Scientist: The target is a glyoxalase/fosfomycin resistance/dioxygenase domain-containing protein from Bacillota.

Target sequence: MILGVHHISFIVSSEKCVEFYKILGFTEFYRKERAYDLIILLEGYGIQLELFVDPRHPKRAEAMDEPLGLRHMAFKVANIECEIERLSNACNLQLDHELQVDKISADWIGERYVFIRDLDGNVVELHE

Starting nanobody, numbered sequentially along the chain: EVQLVESGGGLVQAGGSLRLSCVASGITVSDRRMAWYRQPPGNERDWVATIGTLGTDYADSVKGRFTVSRDNAKNTLYLQMNSLEPEDTATYYCWDFWDAIWGQGTLVTVSS

Backbone model:
Amino acid sequence: MILGVHHISFIVSSEKCVEFYKILGFTEFYRKERAYDLIILLEGYGIQLELFVDPRHPKRAEAMDEPLGLRHMAFKVANIECEIERLSNACNLQLDHELQVDKISADWIGERYVFIRDLDGNVVELHE
Amino acid sequence: EVQLVESGGGLVQAGGSLRLSCVASGITVSDRRMAWYRQPPGNERDWVATIGTLGTDYADSVKGRFTVSRDNAKNTLYLQMNSLEPEDTATYYCWDFWDAIWGQGTLVTVSS
Repeated sequence: MILGVHHISFIVSSEKCVEFYKILGFTEFYRKERAYDLIILLEGYGIQLELFVDPRHPKRAEAMDEPLGLRHMAFKVANIECEIERLSNACNLQLDHELQVDKISADWIGERYVFIRDLDGNVVELHE
Repeated sequence: EVQLVESGGGLVQAGGSLRLSCVASGITVSDRRMAWYRQPPGNERDWVATIGTLGTDYADSVKGRFTVSRDNAKNTLYLQMNSLEPEDTATYYCWDFWDAIWGQGTLVTVSS
């Protein structure tokens, strides 16, 4: 019997990108230095993130084509404008990074959402 | 602003030695997990050596021939390359695991 989602795993280029996910509200509980990369495990919101810090991987192709596969994670939030403000301030202060925030839109059934991006350009959705 | 500037590359005969330097600004190299990568002509960037809190590690192809080190007074990361082989020909880059910025690299050419 499947009991739920245990973790989501992805590759990031830097430890600063890992800190972005901590600003989203995840907490680091494990890290392992390997010769050629760094593995960091975060937990929050009933799931784990398994992040590989490895700069050898190419950036996602920008805008020309979306590859087949997973598009993004979406997080449920109480209020989009409040989260944008909190995240923008924290990213600027802690990471010297200006948060990329798209236009707030309505989804297929009329609920509000917005796309933001991590430091590597990976899409994260905030959804009310 | 963080900057990493590689230097010390050049043309060297097989069996020779070179020492590469990576001068850092905006960070303190002794506080960081850092690495050397290389990109052979027409190929992907490959890992060479890492220096971190638990010591050093090397790719199998360079183990015993290359040594990574730091000079805290000069805020500089080094890669000492001995017994060079033509297969070591590449552009060499230093890397700070905190940042996502690559420098311009330094070209090493090993002639037979």

Colleague: All structures and binding changes here are computed predictions, unconfirmed by measurement.

Scientist: Should the mutant with T50->A and W98->Y be considered a gain in binding?

Colleague: Yes, a predicted gain. The starting nanobody has no reliable placement on the target. Now Y98, in CDR3, rests against target E15, K16 and E19, with a backbone-to-backbone hydrogen bond to K16. A50, in CDR2, only grazes target A35. The contacts point toward the tyrosine, but neither mutation is tested alone. Both enter the parent sequence, our best design so far.

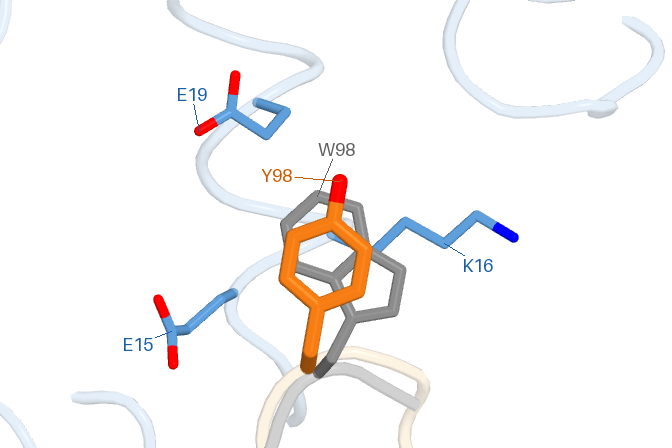
W98->Y beside target E15, K16 and E19, with the old side chain gray, the new one orange and target residues blue. Here and below, any dashes link polar atoms that lie close in one sampled model; the text goes by what most predictions agree on, which may be fewer bonds.

Scientist: How would you describe the impact of R33->Y, F97->L and Y98->Q on binding?

Colleague: Strongly negative, most likely, with no dependable pose left. In the parent sequence, R33 of CDR1 forms a salt bridge with target E33 and hydrogen bonds to the backbone of target R34 and A35. Binder F97 lies against target D37, L38 and P55. A positive charge and both CDR3 rings go at once, so the blame cannot be divided.

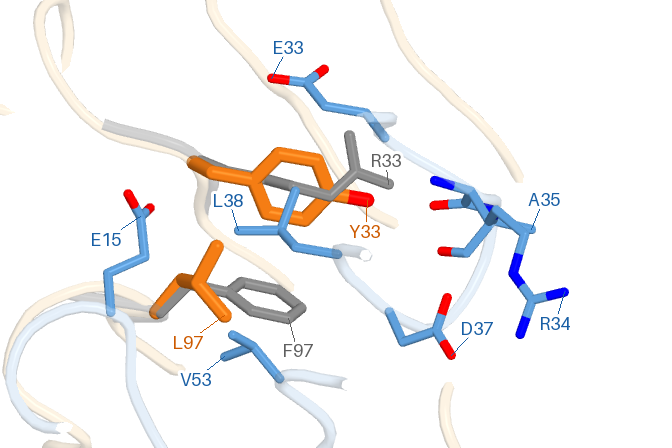
R33->Y and F97->L, laid onto the parent's pose, near target E15, E33, L38 and V53.

Scientist: In the model, do R33->K and F97->Y tighten or loosen the complex?

Colleague: They tighten the modelled complex, and both are kept. Binder K33 loses the salt bridge but still bonds to the backbone of target R34 and A35. Binder Y97 retains its backbone bond with target E15, sits against Y36 and P55, and adds a hydrogen bond to the Y36 backbone, plausibly through its new hydroxyl. Binder Y98 also gains a backbone bond with target E15. The credit belongs to the pair.

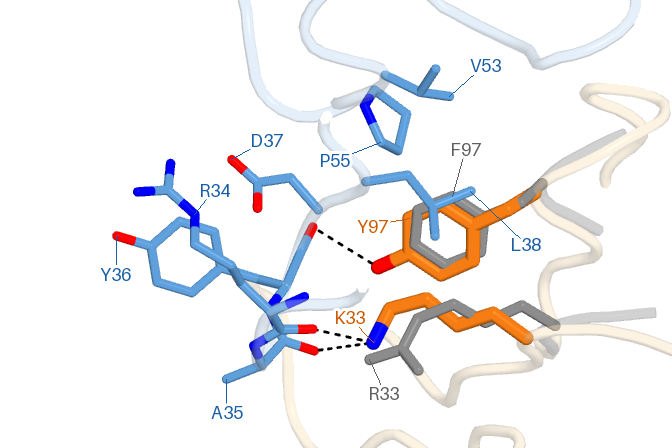
F97->Y and R33->K among target R34, A35, Y36, L38 and P55.

Scientist: What would you expect W95->F to do to binding strength, if anything?

Colleague: Probably strengthen it, so F95 joins the parent sequence. This CDR3 residue leans on target P55 before and after. Aromatic faces suit proline, and the smaller ring may fit more comfortably, but the contacts alone do not explain the gain.

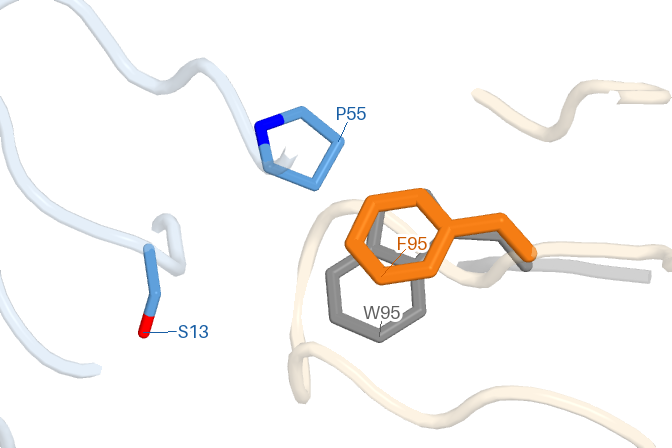
W95->F with target S13 and P55.

Scientist: How should G52->W rank against the parent sequence?

Colleague: Below it, in predicted binding. G52, in CDR2, hardly reaches target E33, whereas tryptophan presses against it. However, binder T53 loses both its hydrogen bonds to that glutamate, and binder K33 swaps packing on target D37 for a bond to its backbone. The added bulk seems to disturb the loop's grip.

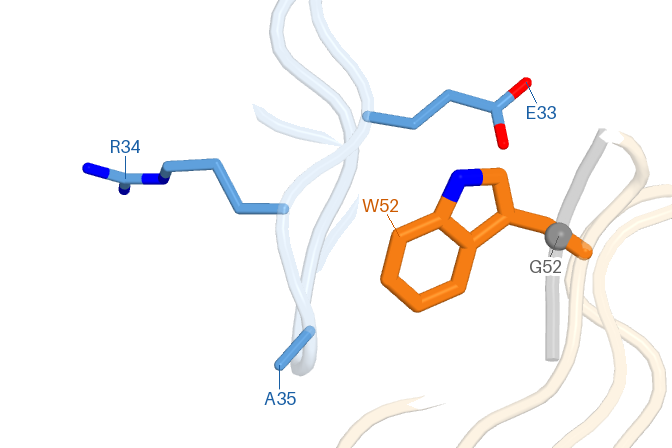
G52->W near target E33, R34 and A35.

Scientist: Does the combination of Y97->W, Y98->K and D99->N count as a gain in binding?

Colleague: No, it is a large predicted loss, and the placement becomes uncertain. Tryptophan lacks the hydroxyl of binder Y97, lysine removes the ring lying on target E15 and K16, and asparagine lacks the charge that pairs binder D99 with target K16. Any of these could contribute.

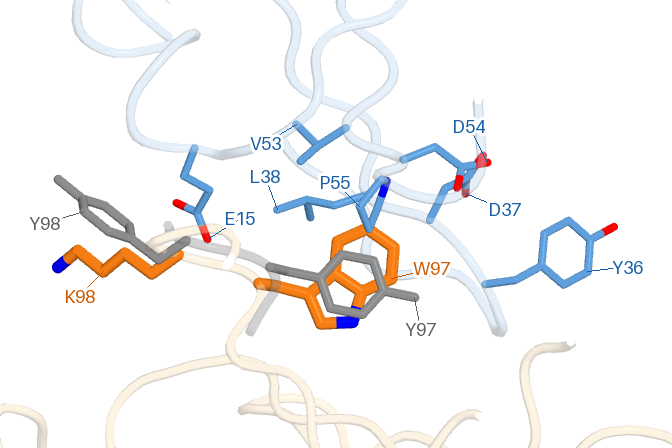
Y97->W and Y98->K near target E15, Y36, L38 and P55.

Scientist: What is the impact of D99->G with A100->L?

Colleague: Very negative, most likely, with no trustworthy pose. Glycine gives up the salt bridge to target K16 and makes CDR3 more flexible. Binder A100 nestles against target S13 and S14, where leucine may be too large, though this mutant cannot separate the effects.

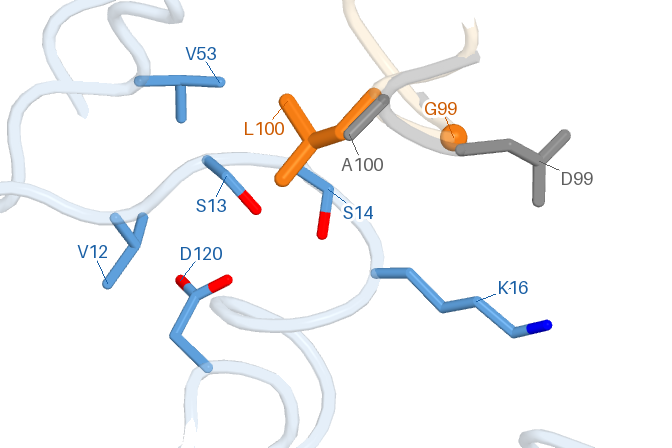
A100->L and D99->G, laid onto the parent's pose, near target S13, S14 and K16.

Scientist: Do D57->N and Y98->D tighten or loosen the modelled complex?

Colleague: They loosen it greatly, leaving no convincing pose. D57, in CDR2, touches target A35, and asparagine keeps roughly its shape. The change at binder position 98 is more drastic, replacing a ring with a negative charge beside target E15 and E19. That makes it the likelier cause.

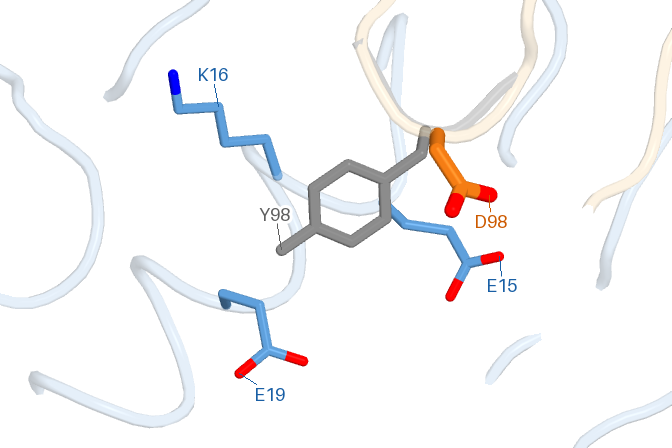
Y98->D beside target E15, K16 and E19.

Scientist: What do you expect from L54->I?

Colleague: Probably no real change in binding, so L54 stays. Both side chains only brush target E33 from CDR2, and neither can offer a hydrogen bond to its carboxylate.

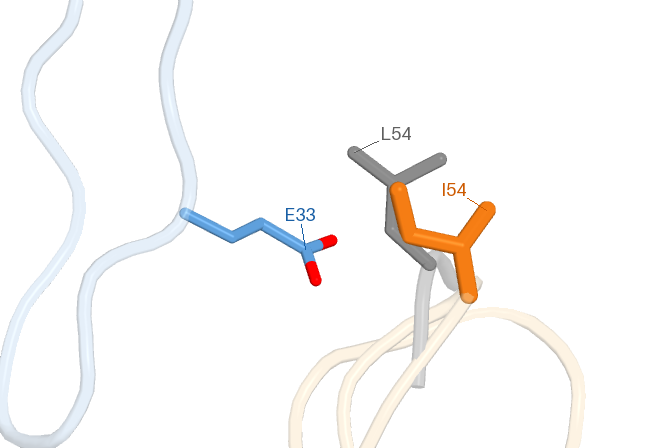
L54->I beside target E33.

Scientist: Where does Y98->F rank against the parent sequence?

Colleague: About level in the predictions, and tyrosine stays. Phenylalanine preserves the backbone bonds and packing with target E15 and K16, and also reaches E19. The hydroxyl appears dispensable here, as long as the ring still covers the nonpolar stems of those charged side chains.

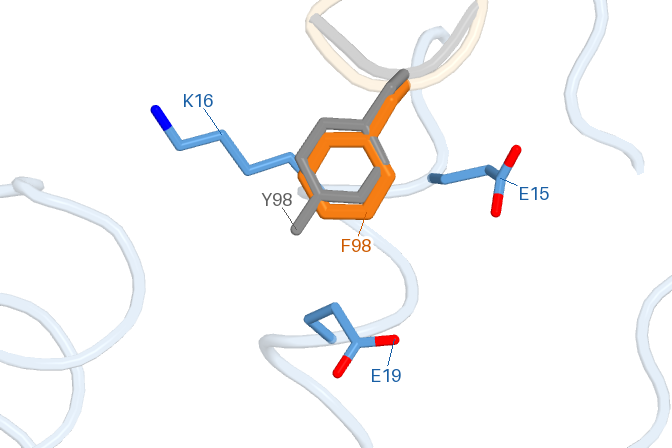
Y98->F beside target E15, K16 and E19.

Scientist: Should D99->E be considered a gain in binding?

Colleague: No, it is predicted to be neutral, and D99 remains. Glutamate keeps the salt bridge with target K16 and adds some packing against it, while binder T53 gains contact with target E33. Either acid apparently reaches the flexible lysine well enough.

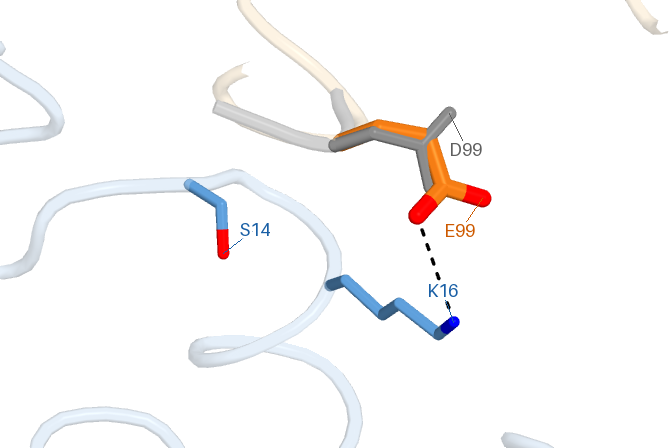
D99->E near target S14 and K16.

Scientist: How would you describe the effect of K33->R with Y98->N?

Colleague: Most likely a severe loss, with the binder no longer reliably placed. Arginine at binder position 33 already supports a pose in an earlier parent sequence, bonding to the same target backbone as lysine. Suspicion therefore falls on asparagine, which cannot cover target E15 and K16 as a ring does.

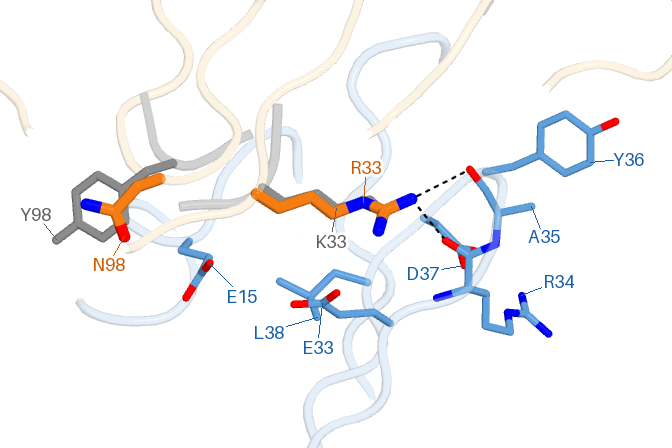
K33->R and Y98->N near target E15, E33, R34, A35 and L38.

Scientist: In the model, is the complex tighter or looser with K33->S and Y97->L?

Colleague: Much looser, and no clear pose emerges. Serine is probably too short to reproduce the lysine's bonds to the backbone of target R34 and A35. Leucine lacks both the ring that meets target Y36 and P55 and a side-chain hydrogen-bonding group. Either loss could matter.

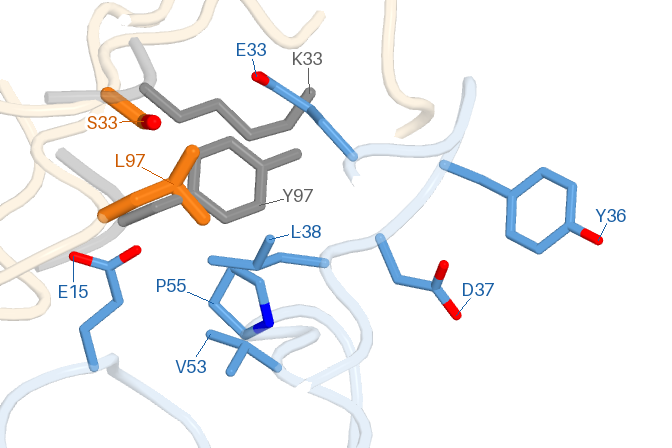
Y97->L and K33->S near target E15, E33, Y36, L38 and P55.

Scientist: What would G52->F with F95->L do to binding strength?

Colleague: Probably weaken it. Binder F52 spreads across target E33, R34 and A35, and binder L95 still touches target P55, but the framework residue Y37 loses that proline. Binder K33 shifts its contact with target D37 just as it does with G52->W. This fits a preference for glycine at 52, although the lost ring at 95 may also cost something.

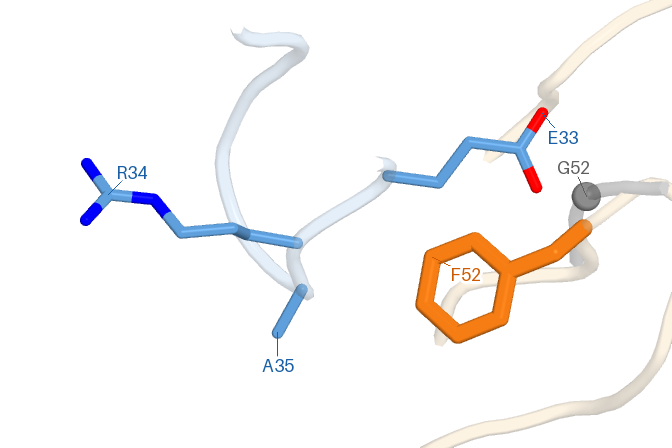
G52->F near target E33, R34 and A35.

Scientist: How does the mutant with T53->S, L54->F and D99->L compare with the parent sequence?

Colleague: It is predicted to rank far below. Binder S53 keeps both hydrogen bonds to target E33, and F54 adds packing on target E33 and A35. But binder L99 merely touches target K16, with no salt bridge, and binder K33 loses target L38. The missing charge pair is a plausible cause, though it is not isolated.

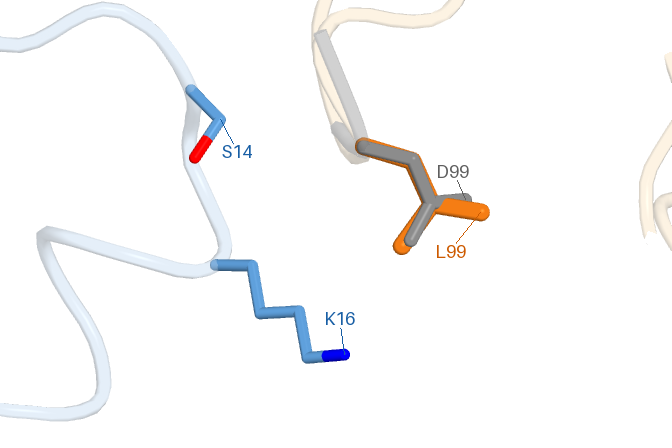
D99->L near target S14 and K16.

Scientist: Is T53->V a gain-of-binding mutation?

Colleague: No, predicted binding is about the same, so it is not adopted. Valine has threonine's shape without the hydroxyl. It loses the side-chain hydrogen bond to target E33 but keeps the backbone one, and binder L54 gains a backbone bond to the same glutamate, perhaps compensating.

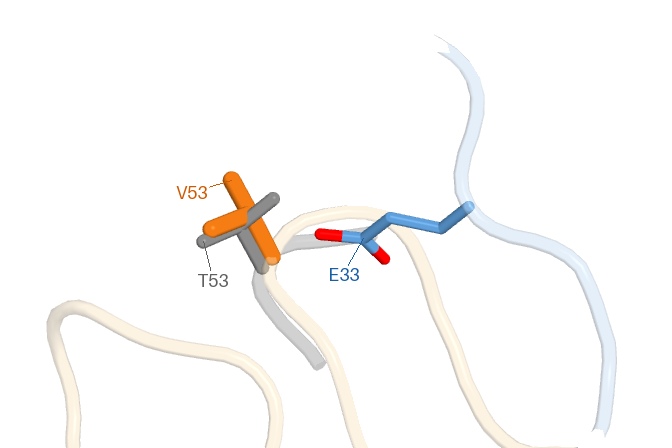
T53->V beside target E33.

Scientist: What impact does Y98->D have on its own?

Colleague: A heavily negative one, most likely. The backbone bonds with target E15 and K16 survive, but the ring's packing is gone, and the new carboxylate sits close to the like charge of E15. Binder D99 also loses its salt bridge to target K16. This mutation alone could thus account for the earlier loss alongside D57->N.

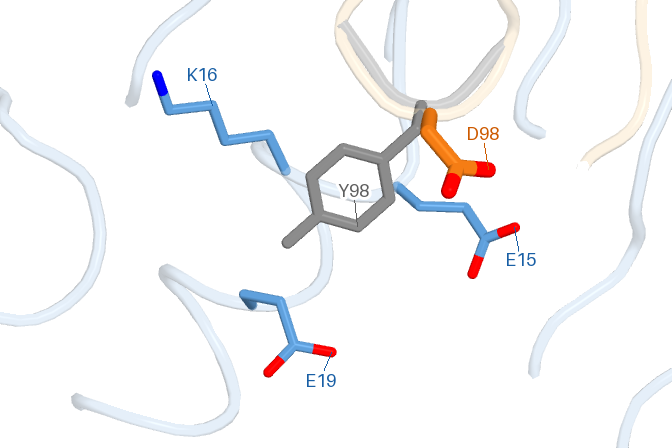
Y98->D as a single mutation, with target E15, K16 and E19.

Scientist: Do T53->N, F95->M and Y98->K tighten or loosen the complex?

Colleague: They loosen it sharply in the model. Binder N53 holds target E33 only through its backbone. Binder M95 still meets target P55, but binder Y37 no longer does. Binder K98 keeps the backbone bonds with target E15 and K16 without the packing, and the D99 salt bridge disappears. A positive charge seems no substitute for the ring, though the other mutations may share the blame.

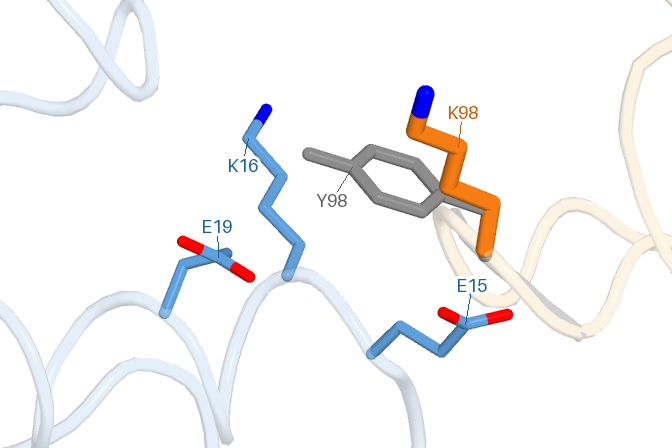
Y98->K beside target E15, K16 and E19.

Scientist: What would you expect from T53->W, L54->T and A100->G?

Colleague: Probably stronger binding, and all three are kept. Binder W53 gives up threonine's side-chain bond but retains the backbone bond to target E33, and lies across target R31, E33 and L38. Binder T54 hydrogen bonds to that glutamate through both backbone and side chain, where leucine made little contact. Binder K33 forms a salt bridge to it too, while leaving target D37. Binder G100 has less contact with target S13 and S14 than alanine had. The richer network around E33 may explain the gain, but no mutation can be credited individually.

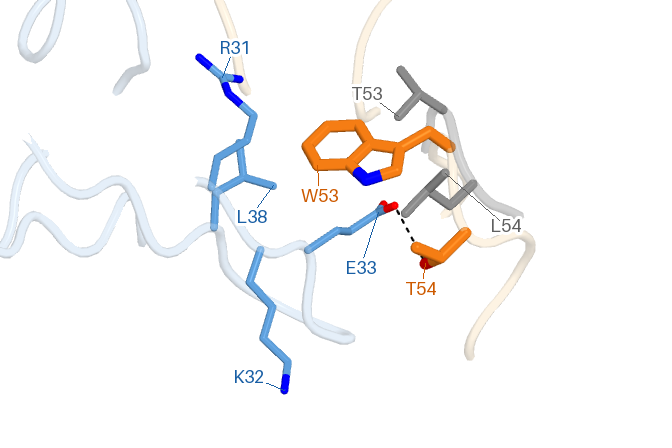
T53->W and L54->T among target R31, K32, E33 and L38.

Scientist: Which design comes out best overall?

Colleague: That last mutant, which carries R33->K, T50->A, T53->W, L54->T, W95->F, F97->Y, W98->Y and A100->G. It has a confidently modelled interface and is predicted to bind far better than the starting nanobody.

Final sequence: EVQLVESGGGLVQAGGSLRLSCVASGITVSDRKMAWYRQPPGNERDWVAAIGWTGTDYADSVKGRFTVSRDNAKNTLYLQMNSLEPEDTATYYCFDYYDGIWGQGTLVTVSS

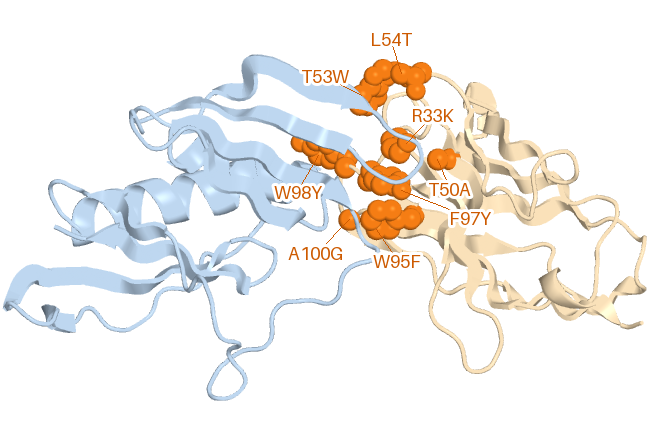
The whole final complex, with the target pale blue, the binder pale orange and side chains that differ from the start as orange spheres.

Scientist: So what does this target want from a binder?

Colleague: At target E15 and K16, the predictions favor CDR3 backbone pairing, supported by tyrosine or phenylalanine at binder position 98 and either acid at 99. Around target Y36 and P55, they favor aromatic side chains: binder Y97, which also bonds to the Y36 backbone, and F95, with framework Y37, W47 and W102 alongside. Around target E33, the favored arrangement is a long, positive side chain at binder position 33 that also reaches the backbone of target R34 and A35, a broad ring at binder 53 and a small hydrogen-bond donor at 54.

The clearest things to avoid are an acid at binder position 98 and a bulky ring at 52. Every mutant that replaces the ring at 98 with a nonaromatic side chain, or removes the charge at 99, has much weaker predicted binding, though most carry other mutations too. Leucine at 97 or 100 is suspect on similarly mixed evidence. Added packing is not enough in these models when it displaces the hydrogen bonds and charge pairs already in place.